# Fitting a nanobody to a greasy, charged helical surface

Leucines and valines are best buried, while arginines and glutamates prefer water or an opposite charge. The largely helical site on this plasmid stabilization protein from Streptomyces mixes both kinds, so a binder has to cover the grease while accommodating the charges beside it.

The target sequence: MHGPTSPARPRSRIVWETAALEAAARFLRDDLAGVRLLVESADLLPCGPRPAGTAAYGSPDVRRMHAGRYRLLYRVTAEGDTGGTAITVLHVGRIA

The starting binder, a 112-residue nanobody: EVQLVESGGGLVQAGGSLRLSCVASGIIFGNSYMAWYRQPPGNERDWVATISRSIIDYADSVKGRFTVSRDNAKNTLYLQMNSLEPEDTATYYCWDLLNAIWGQGTLVTVSS

In silico complex, binder last:
Amino acid sequence: MHGPTSPARPRSRIVWETAALEAAARFLRDDLAGVRLLVESADLLPCGPRPAGTAAYGSPDVRRMHAGRYRLLYRVTAEGDTGGTAITVLHVGRIA
Amino acid sequence: EVQLVESGGGLVQAGGSLRLSCVASGIIFGNSYMAWYRQPPGNERDWVATISRSIIDYADSVKGRFTVSRDNAKNTLYLQMNSLEPEDTATYYCWDLLNAIWGQGTLVTVSS
Repeated sequence: MHGPTSPARPRSRIVWETAALEAAARFLRDDLAGVRLLVESADLLPCGPRPAGTAAYGSPDVRRMHAGRYRLLYRVTAEGDTGGTAITVLHVGRIA
Repeated sequence: EVQLVESGGGLVQAGGSLRLSCVASGIIFGNSYMAWYRQPPGNERDWVATISRSIIDYADSVKGRFTVSRDNAKNTLYLQMNSLEPEDTATYYCWDLLNAIWGQGTLVTVSS
């Protein structure tokens, strides 16, 4: 669970697709605390891409995570040359 | 290290104007999703505006009076506040979505 510090790759260990960013930004108007939790939870994924309570979603490299009232879909990519993990956030939705 | 520093607050009479600045360091500013919030004395922090790459959205209470802009060369987000009212009195904060951080805030006091 607790690995080394963040991966050494210089550009990014987590990238958000535009649709996911737009969705998260839209919720800022009425749920800052929830969006903050969502982003902070996502930031842990490069160091622990399969936390308890997450599930595979469709393909082996896509997973679903719940953070408070939000569902996040993300892809896990192993960066074979460096041994690092890249996370791509694909979708964010409000669960209820 | 990511930091946000707000400035430009002060005391102004009703009907006046102020421009707030939020200087960001340690982030790539041009694609940042950022927001302004304000906290009136004794109240919860309220959303004021959000700026994305192509869309700017405002709270109904400030539409037409407040304008968000950014200067990517200076890593600075602005809030131009016109036609200020006593109800606009608050500490104003900028927020960065992806880094999930606040600035320290800048106090705006609007007197009647």

Both chains are numbered sequentially, without an antibody numbering scheme. Nothing was measured in a lab: every structure and outcome here was computed.

At the start, the nanobody's CDR3 residues W95, L97 and L98, helped by framework residues Y37 and W102, covered a hydrophobic strip running from the target's W16 to L32. Binder residues Y33, R53 and D57 made polar contacts with the target's E22, T18 and R29, respectively. Each design was built on the best one so far, called the template, and compared with it. Edited positions always belong to the binder.

## D57→E + L98→I

Predicted affinity for the D57→E + L98→I variant went down. In CDR2, the longer glutamate kept the salt bridge to the target's R29 and added one to R26. In CDR3, isoleucine touched the target's W16 and L21, as leucine had. However, the binder's Y33 lost its hydrogen bond to the target's E22. This design alone could not assign the cost to either edit.

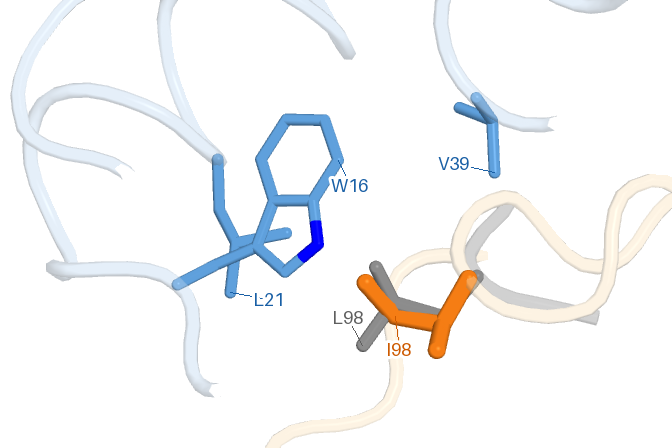
L98→I beside target residues W16, L21 and V39, with the old side chain in gray, the new one in orange and the target's residues in blue. These views use one predicted model apiece and draw its polar contacts as dashes; the description keeps to bonds found in a majority of the models.

## L98→I

The modelled grip of the L98→I variant on the target loosened. Isoleucine still lay against the target's W16 and L21 and gained a backbone hydrogen bond to R11, but the binder's neighboring L97 came off the target's L28. Isoleucine branches closer to the backbone than leucine, which may have disturbed the loop's seating.

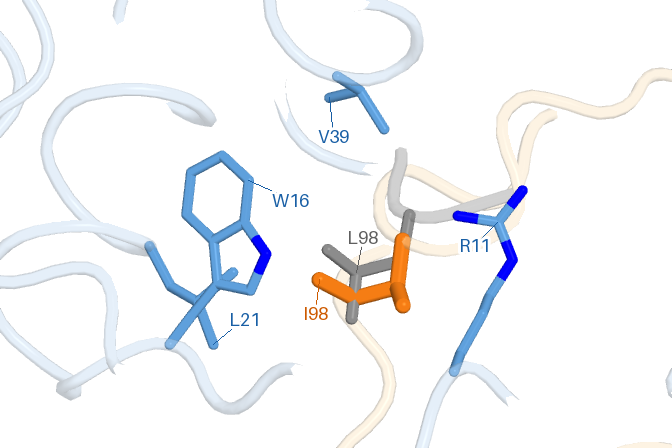
L98→I with the target's R11, W16, L21 and V39.

## T50→Q + L98→G

Our model suggested that T50→Q + L98→G severely hindered recognition of the target. No reliable pose emerged. T50, in CDR2, had only grazed the target's A25 and L28, and glutamine needs more room. Glycine removed the side chain that covered the target's W16 and L21. Either change could have been responsible.

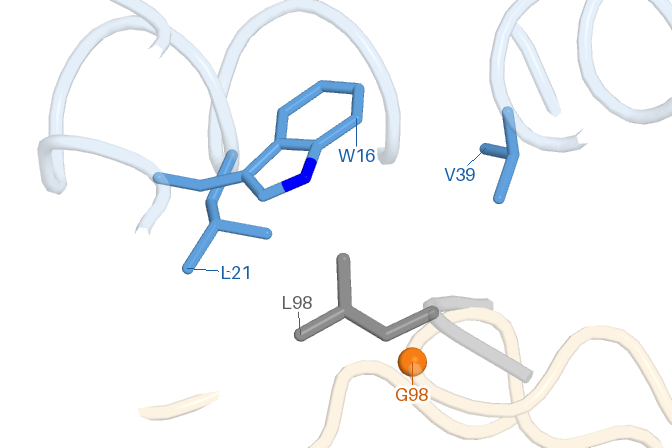
L98→G laid onto the template's pose, near the target's W16, L21 and V39.

## T50→L

Predicted affinity for the T50→L variant fell sharply, and the complex could not be modelled with confidence. Leucine might seem a natural partner for the target's A25 and L28, which threonine merely brushed. The result suggested instead that there was little space for anything larger.

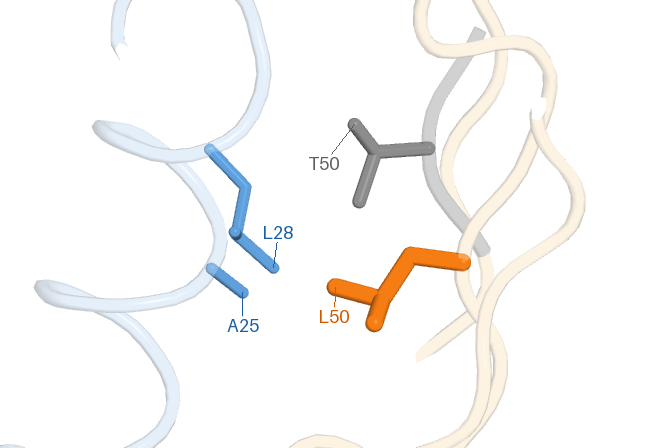
T50→L with the target's A25 and L28.

## S52→H

The computed grip of the S52→H variant loosened drastically, leaving its placement uncertain. The small CDR2 serine had sat at the edge of the target's E22. Histidine can hydrogen-bond to glutamate, but its ring was probably too bulky for this spot.

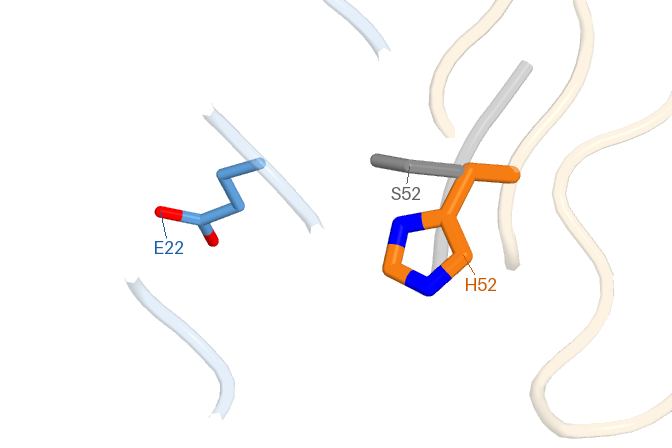
S52→H beside the target's E22.

## D57→N + L97→Y

Our model suggested that D57→N + L97→Y greatly weakened recognition, and it offered no dependable pose. Asparagine removed the charge that had paired with the target's R29. Tyrosine put a large, polar-tipped ring where leucine had nestled against the target's A24, A25 and L28. The two effects could not be separated.

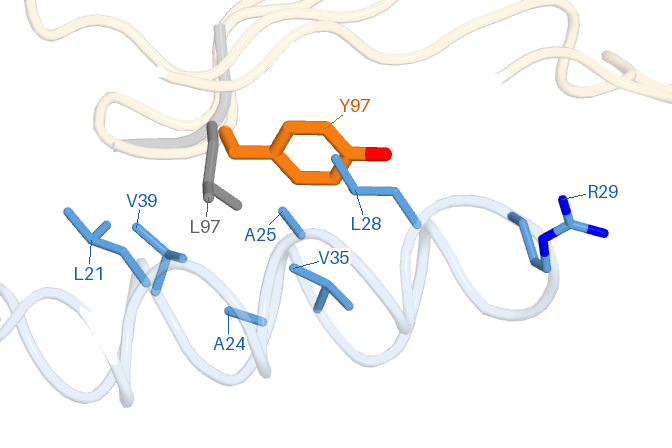
L97→Y superimposed on the template's pose, among the target's L21, A24, A25, L28, R29, V35 and V39.

## L97→P + L98→E

Predicted affinity for the L97→P + L98→E variant dropped steeply, with no convincing complex. Both CDR3 leucines had covered hydrophobic target surface, from W16 and L21 to L28. Proline constrains the backbone and glutamate is costly to bury, so either could have spoiled that fit.

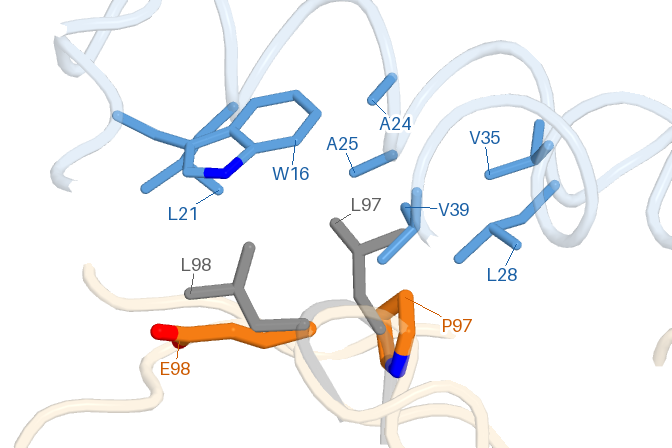
L97→P + L98→E laid onto the template's pose, with the target's W16, L21, A24, A25, L28, V35 and V39.

## S54→K

The modelled grip of the S54→K variant on the target tightened. Serine at this CDR2 position had made no consistent contact, whereas lysine rested against the target's E22 and formed a backbone hydrogen bond to it. A positive charge suits an acidic neighbor, but no salt bridge appeared, so the gain may have come from packing and loop position. This design became the template.

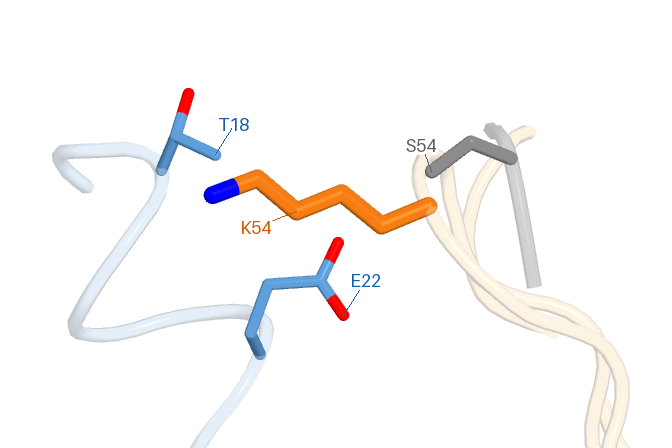
S54→K with the target's T18 and E22.

## D57→E

Our model suggested that D57→E left recognition about the same. Glutamate preserved aspartate's salt bridge to the target's R29, although the binder's framework W47 lost a contact with the target's L28. The flexible arginine could apparently pair with an acid of either length. The template kept D57.

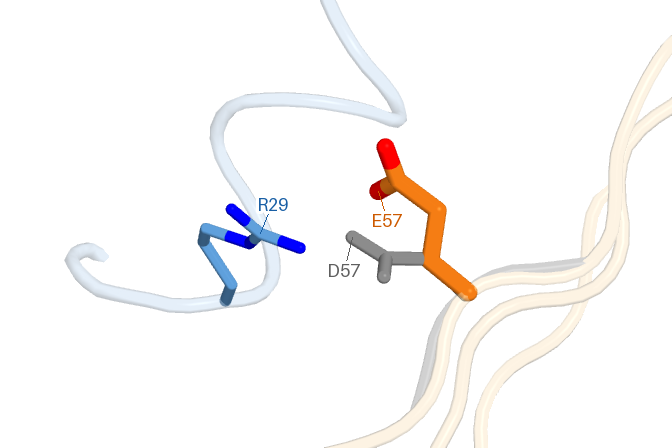
D57→E beside the target's R29.

## Y33→I

Predicted affinity for the Y33→I variant went down. The CDR1 tyrosine had pressed against the target's L21, E22 and A25 while hydrogen-bonding to E22. Isoleucine kept L21 and A25 but lost E22 altogether.

Elsewhere, the binder's L97 traded the target's A25 for V35. The binder's Y58 gained a backbone hydrogen bond to the target's R29, but the binder's K63 also approached that arginine, bringing like charges together.

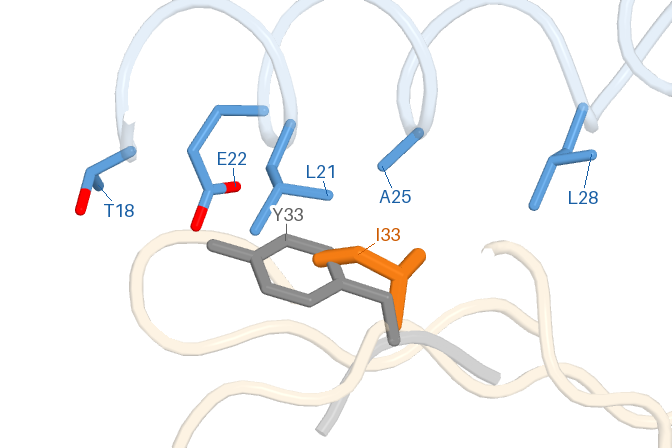
Y33→I with the target's T18, L21, E22, A25 and L28.

## L97→V

The computed grip of the L97→V variant loosened greatly, and no trustworthy pose remained. Leucine had reached from CDR3 to the target's A24, A25 and L28. Valine is also hydrophobic, but shorter and branched nearer the backbone, so shape seemed to matter here as well as greasiness.

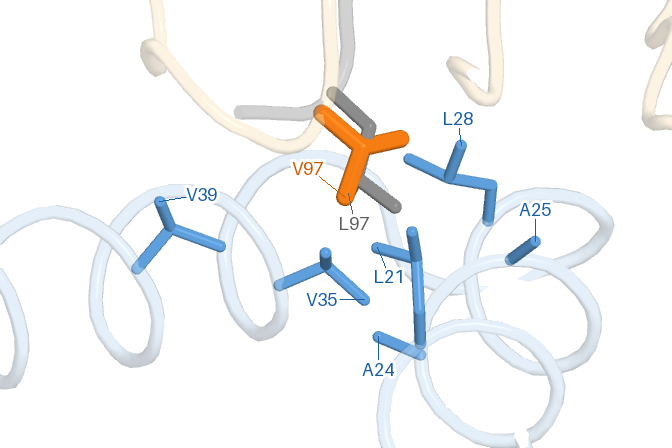
L97→V among the target's L21, A24, A25, L28, V35 and V39.

## D57→Q

Our model suggested that D57→Q hindered recognition of the target. The salt bridge gave way to glancing contacts with the target's R26 and R29, and the binder's W47 left the target's L28. The similarly sized glutamate had lost that same W47 contact without a clear penalty, which pointed to the missing charge as the cause.

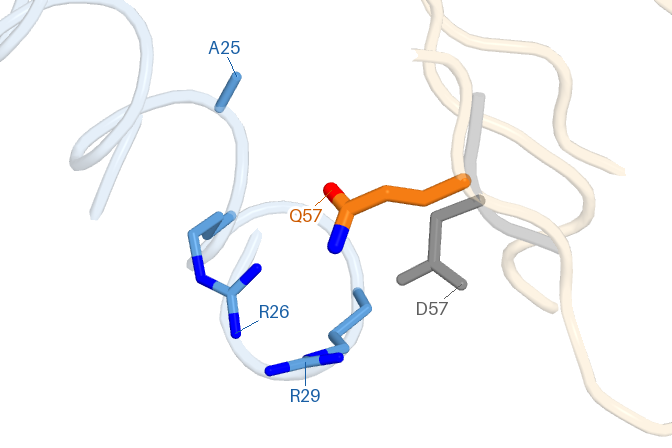
D57→Q with the target's A25, R26 and R29.

## Y33→K + W95→E

Predicted affinity for the Y33→K + W95→E variant plunged, and the binder had no well-defined position. Y33 had covered the target's L21, E22 and A25, while W95 in CDR3 had lain against the L32 and R36 region. The new charges might have complemented E22 and R36, but losing one or both aromatic rings probably cost more.

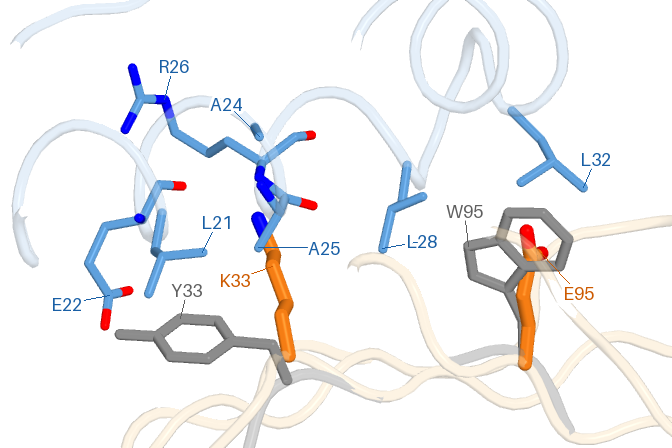
Y33→K + W95→E superimposed on the template's pose, near the target's L21, E22, A24, A25, R26, L28 and L32.

## Y33→H

The modelled grip of the Y33→H variant loosened. Histidine retained the contacts with the target's L21 and A25 and even the hydrogen bond to E22, but no longer packed against E22. The binder's L97 lost the target's L28, and its Y58 and K63 approached the target's R29 as they had with isoleucine. The hydrogen bond alone seemed insufficient without tyrosine's larger ring.

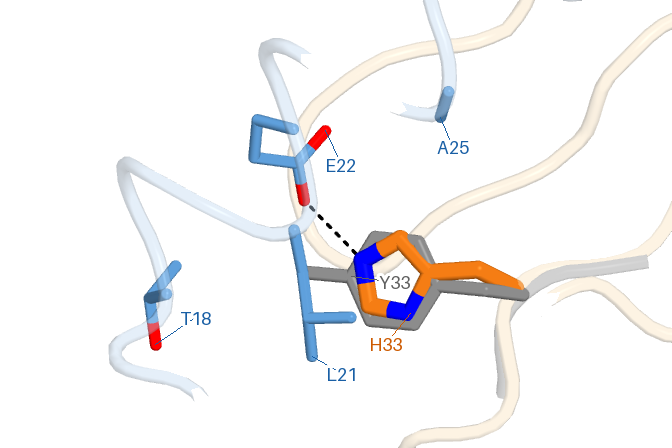
Y33→H with the target's T18, L21, E22 and A25.

## T50→R + R53→I

Our model suggested that T50→R + R53→I badly impaired recognition, with no credible pose. In CDR2, R53 had hydrogen-bonded to the target's T18 and, through the backbone, to E22; isoleucine's side chain cannot form such bonds. Arginine at position 50 added bulk near the target's A25 and L28. That fitted the crowding inferred from leucine, though neither edit was tested alone.

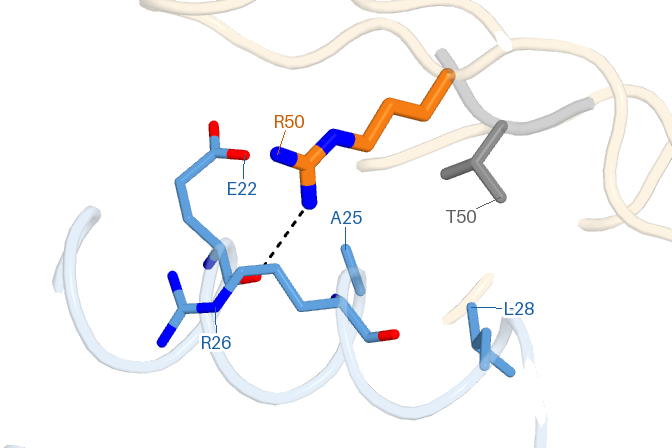
T50→R near the target's E22, A25, R26 and L28.

## L98→Y

Predicted affinity for the L98→Y variant fell a long way, and the docking became unreliable. Tyrosine might have stacked on the target's W16, but it is longer, flatter and more polar than the leucine that fitted against W16 and L21. Together with the isoleucine result, this suggested a spot selective for leucine's shape.

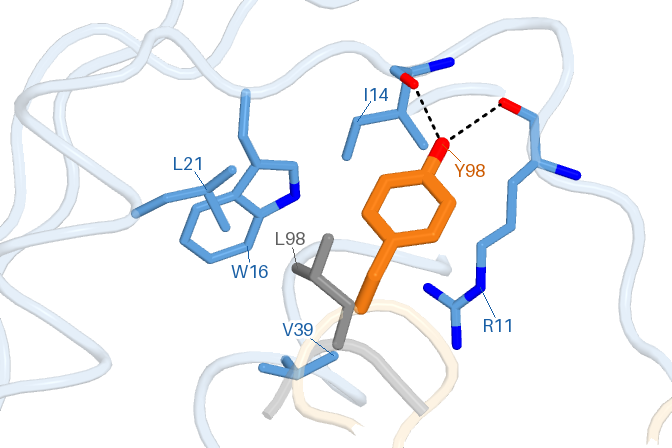
L98→Y with the target's R11, I14, W16, L21 and V39.

## S52→G + A100→V

The computed grip of the S52→G + A100→V variant tightened. In CDR3, alanine had only skimmed the target's R36, V39 and E40, whereas valine packed against all three. Its extra methyl groups suited both V39 and the carbon stems of the charged residues.

In CDR2, glycine gave up a hydrogen bond that S52 made to the target's E22 in this template. The binder's I55 gained a backbone hydrogen bond to E22 and settled against E22 and A25, perhaps because glycine let the loop move closer. The binder's L97 lost the target's L28. Neither edit could be credited separately, and both passed into the new template.

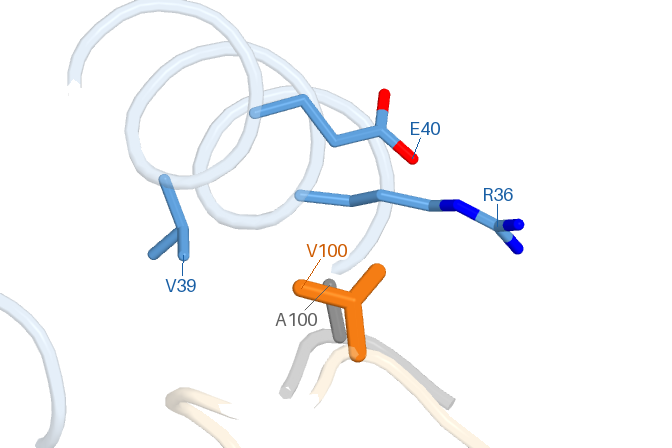
A100→V with the target's R36, V39 and E40.

## G52→A + L97→F

Our model suggested that G52→A + L97→F strongly hindered recognition, leaving the pose unresolved. Alanine added a methyl group where glycine lightly touched the target's E22. Phenylalanine put a rigid ring in place of a leucine that now rested on the target's V39. Crowding at either position was plausible, and the template stayed unchanged.

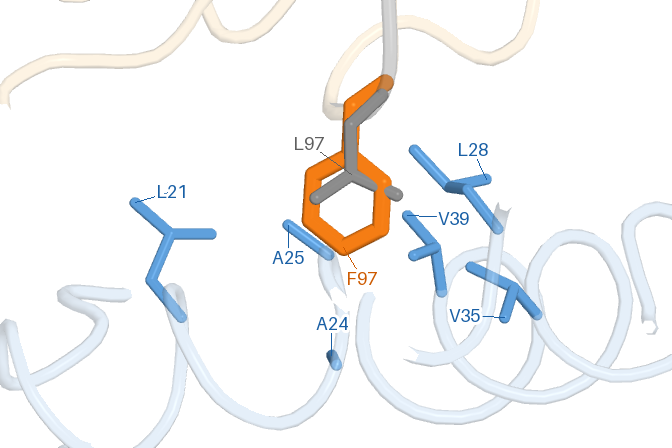
L97→F among the target's L21, A24, A25, L28, V35 and V39.

## The final design

The best design carried S52→G + S54→K + A100→V. Its interface was modelled with confidence, and its predicted binding was far better than that of the starting nanobody.

Its sequence: EVQLVESGGGLVQAGGSLRLSCVASGIIFGNSYMAWYRQPPGNERDWVATIGRKIIDYADSVKGRFTVSRDNAKNTLYLQMNSLEPEDTATYYCWDLLNVIWGQGTLVTVSS

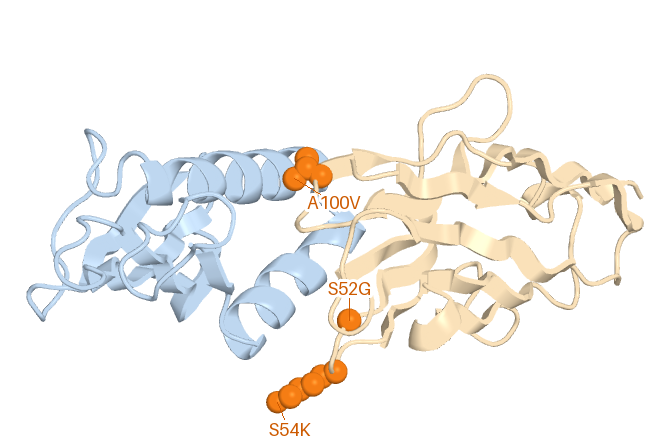
The final complex, with the target in pale blue, the binder in pale orange and the side chains that differ from the start as orange spheres.

## What this target wants from a binder

The predictions favored closely fitted hydrophobic side chains: the binder's L98 on the target's W16 and L21, L97 on V39, and V100 against R36, V39 and E40. The binder's Y37, W95 and W102 covered the target's L32, and W47 lay on L28 and R29, though none of these aromatics was edited alone.

Around the target's E22, they favored tyrosine at binder position 33, for both packing and a hydrogen bond, with backbone hydrogen bonds from K54 and I55. The target's R29 called for an acid at binder position 57, either aspartate or glutamate.

They argued against adding bulk at binder positions 50 and 52, neutralizing position 57, shrinking Y33, or replacing either CDR3 leucine, even with a close relative. The predicted gains came in designs that left those anchors intact and changed small residues nearby.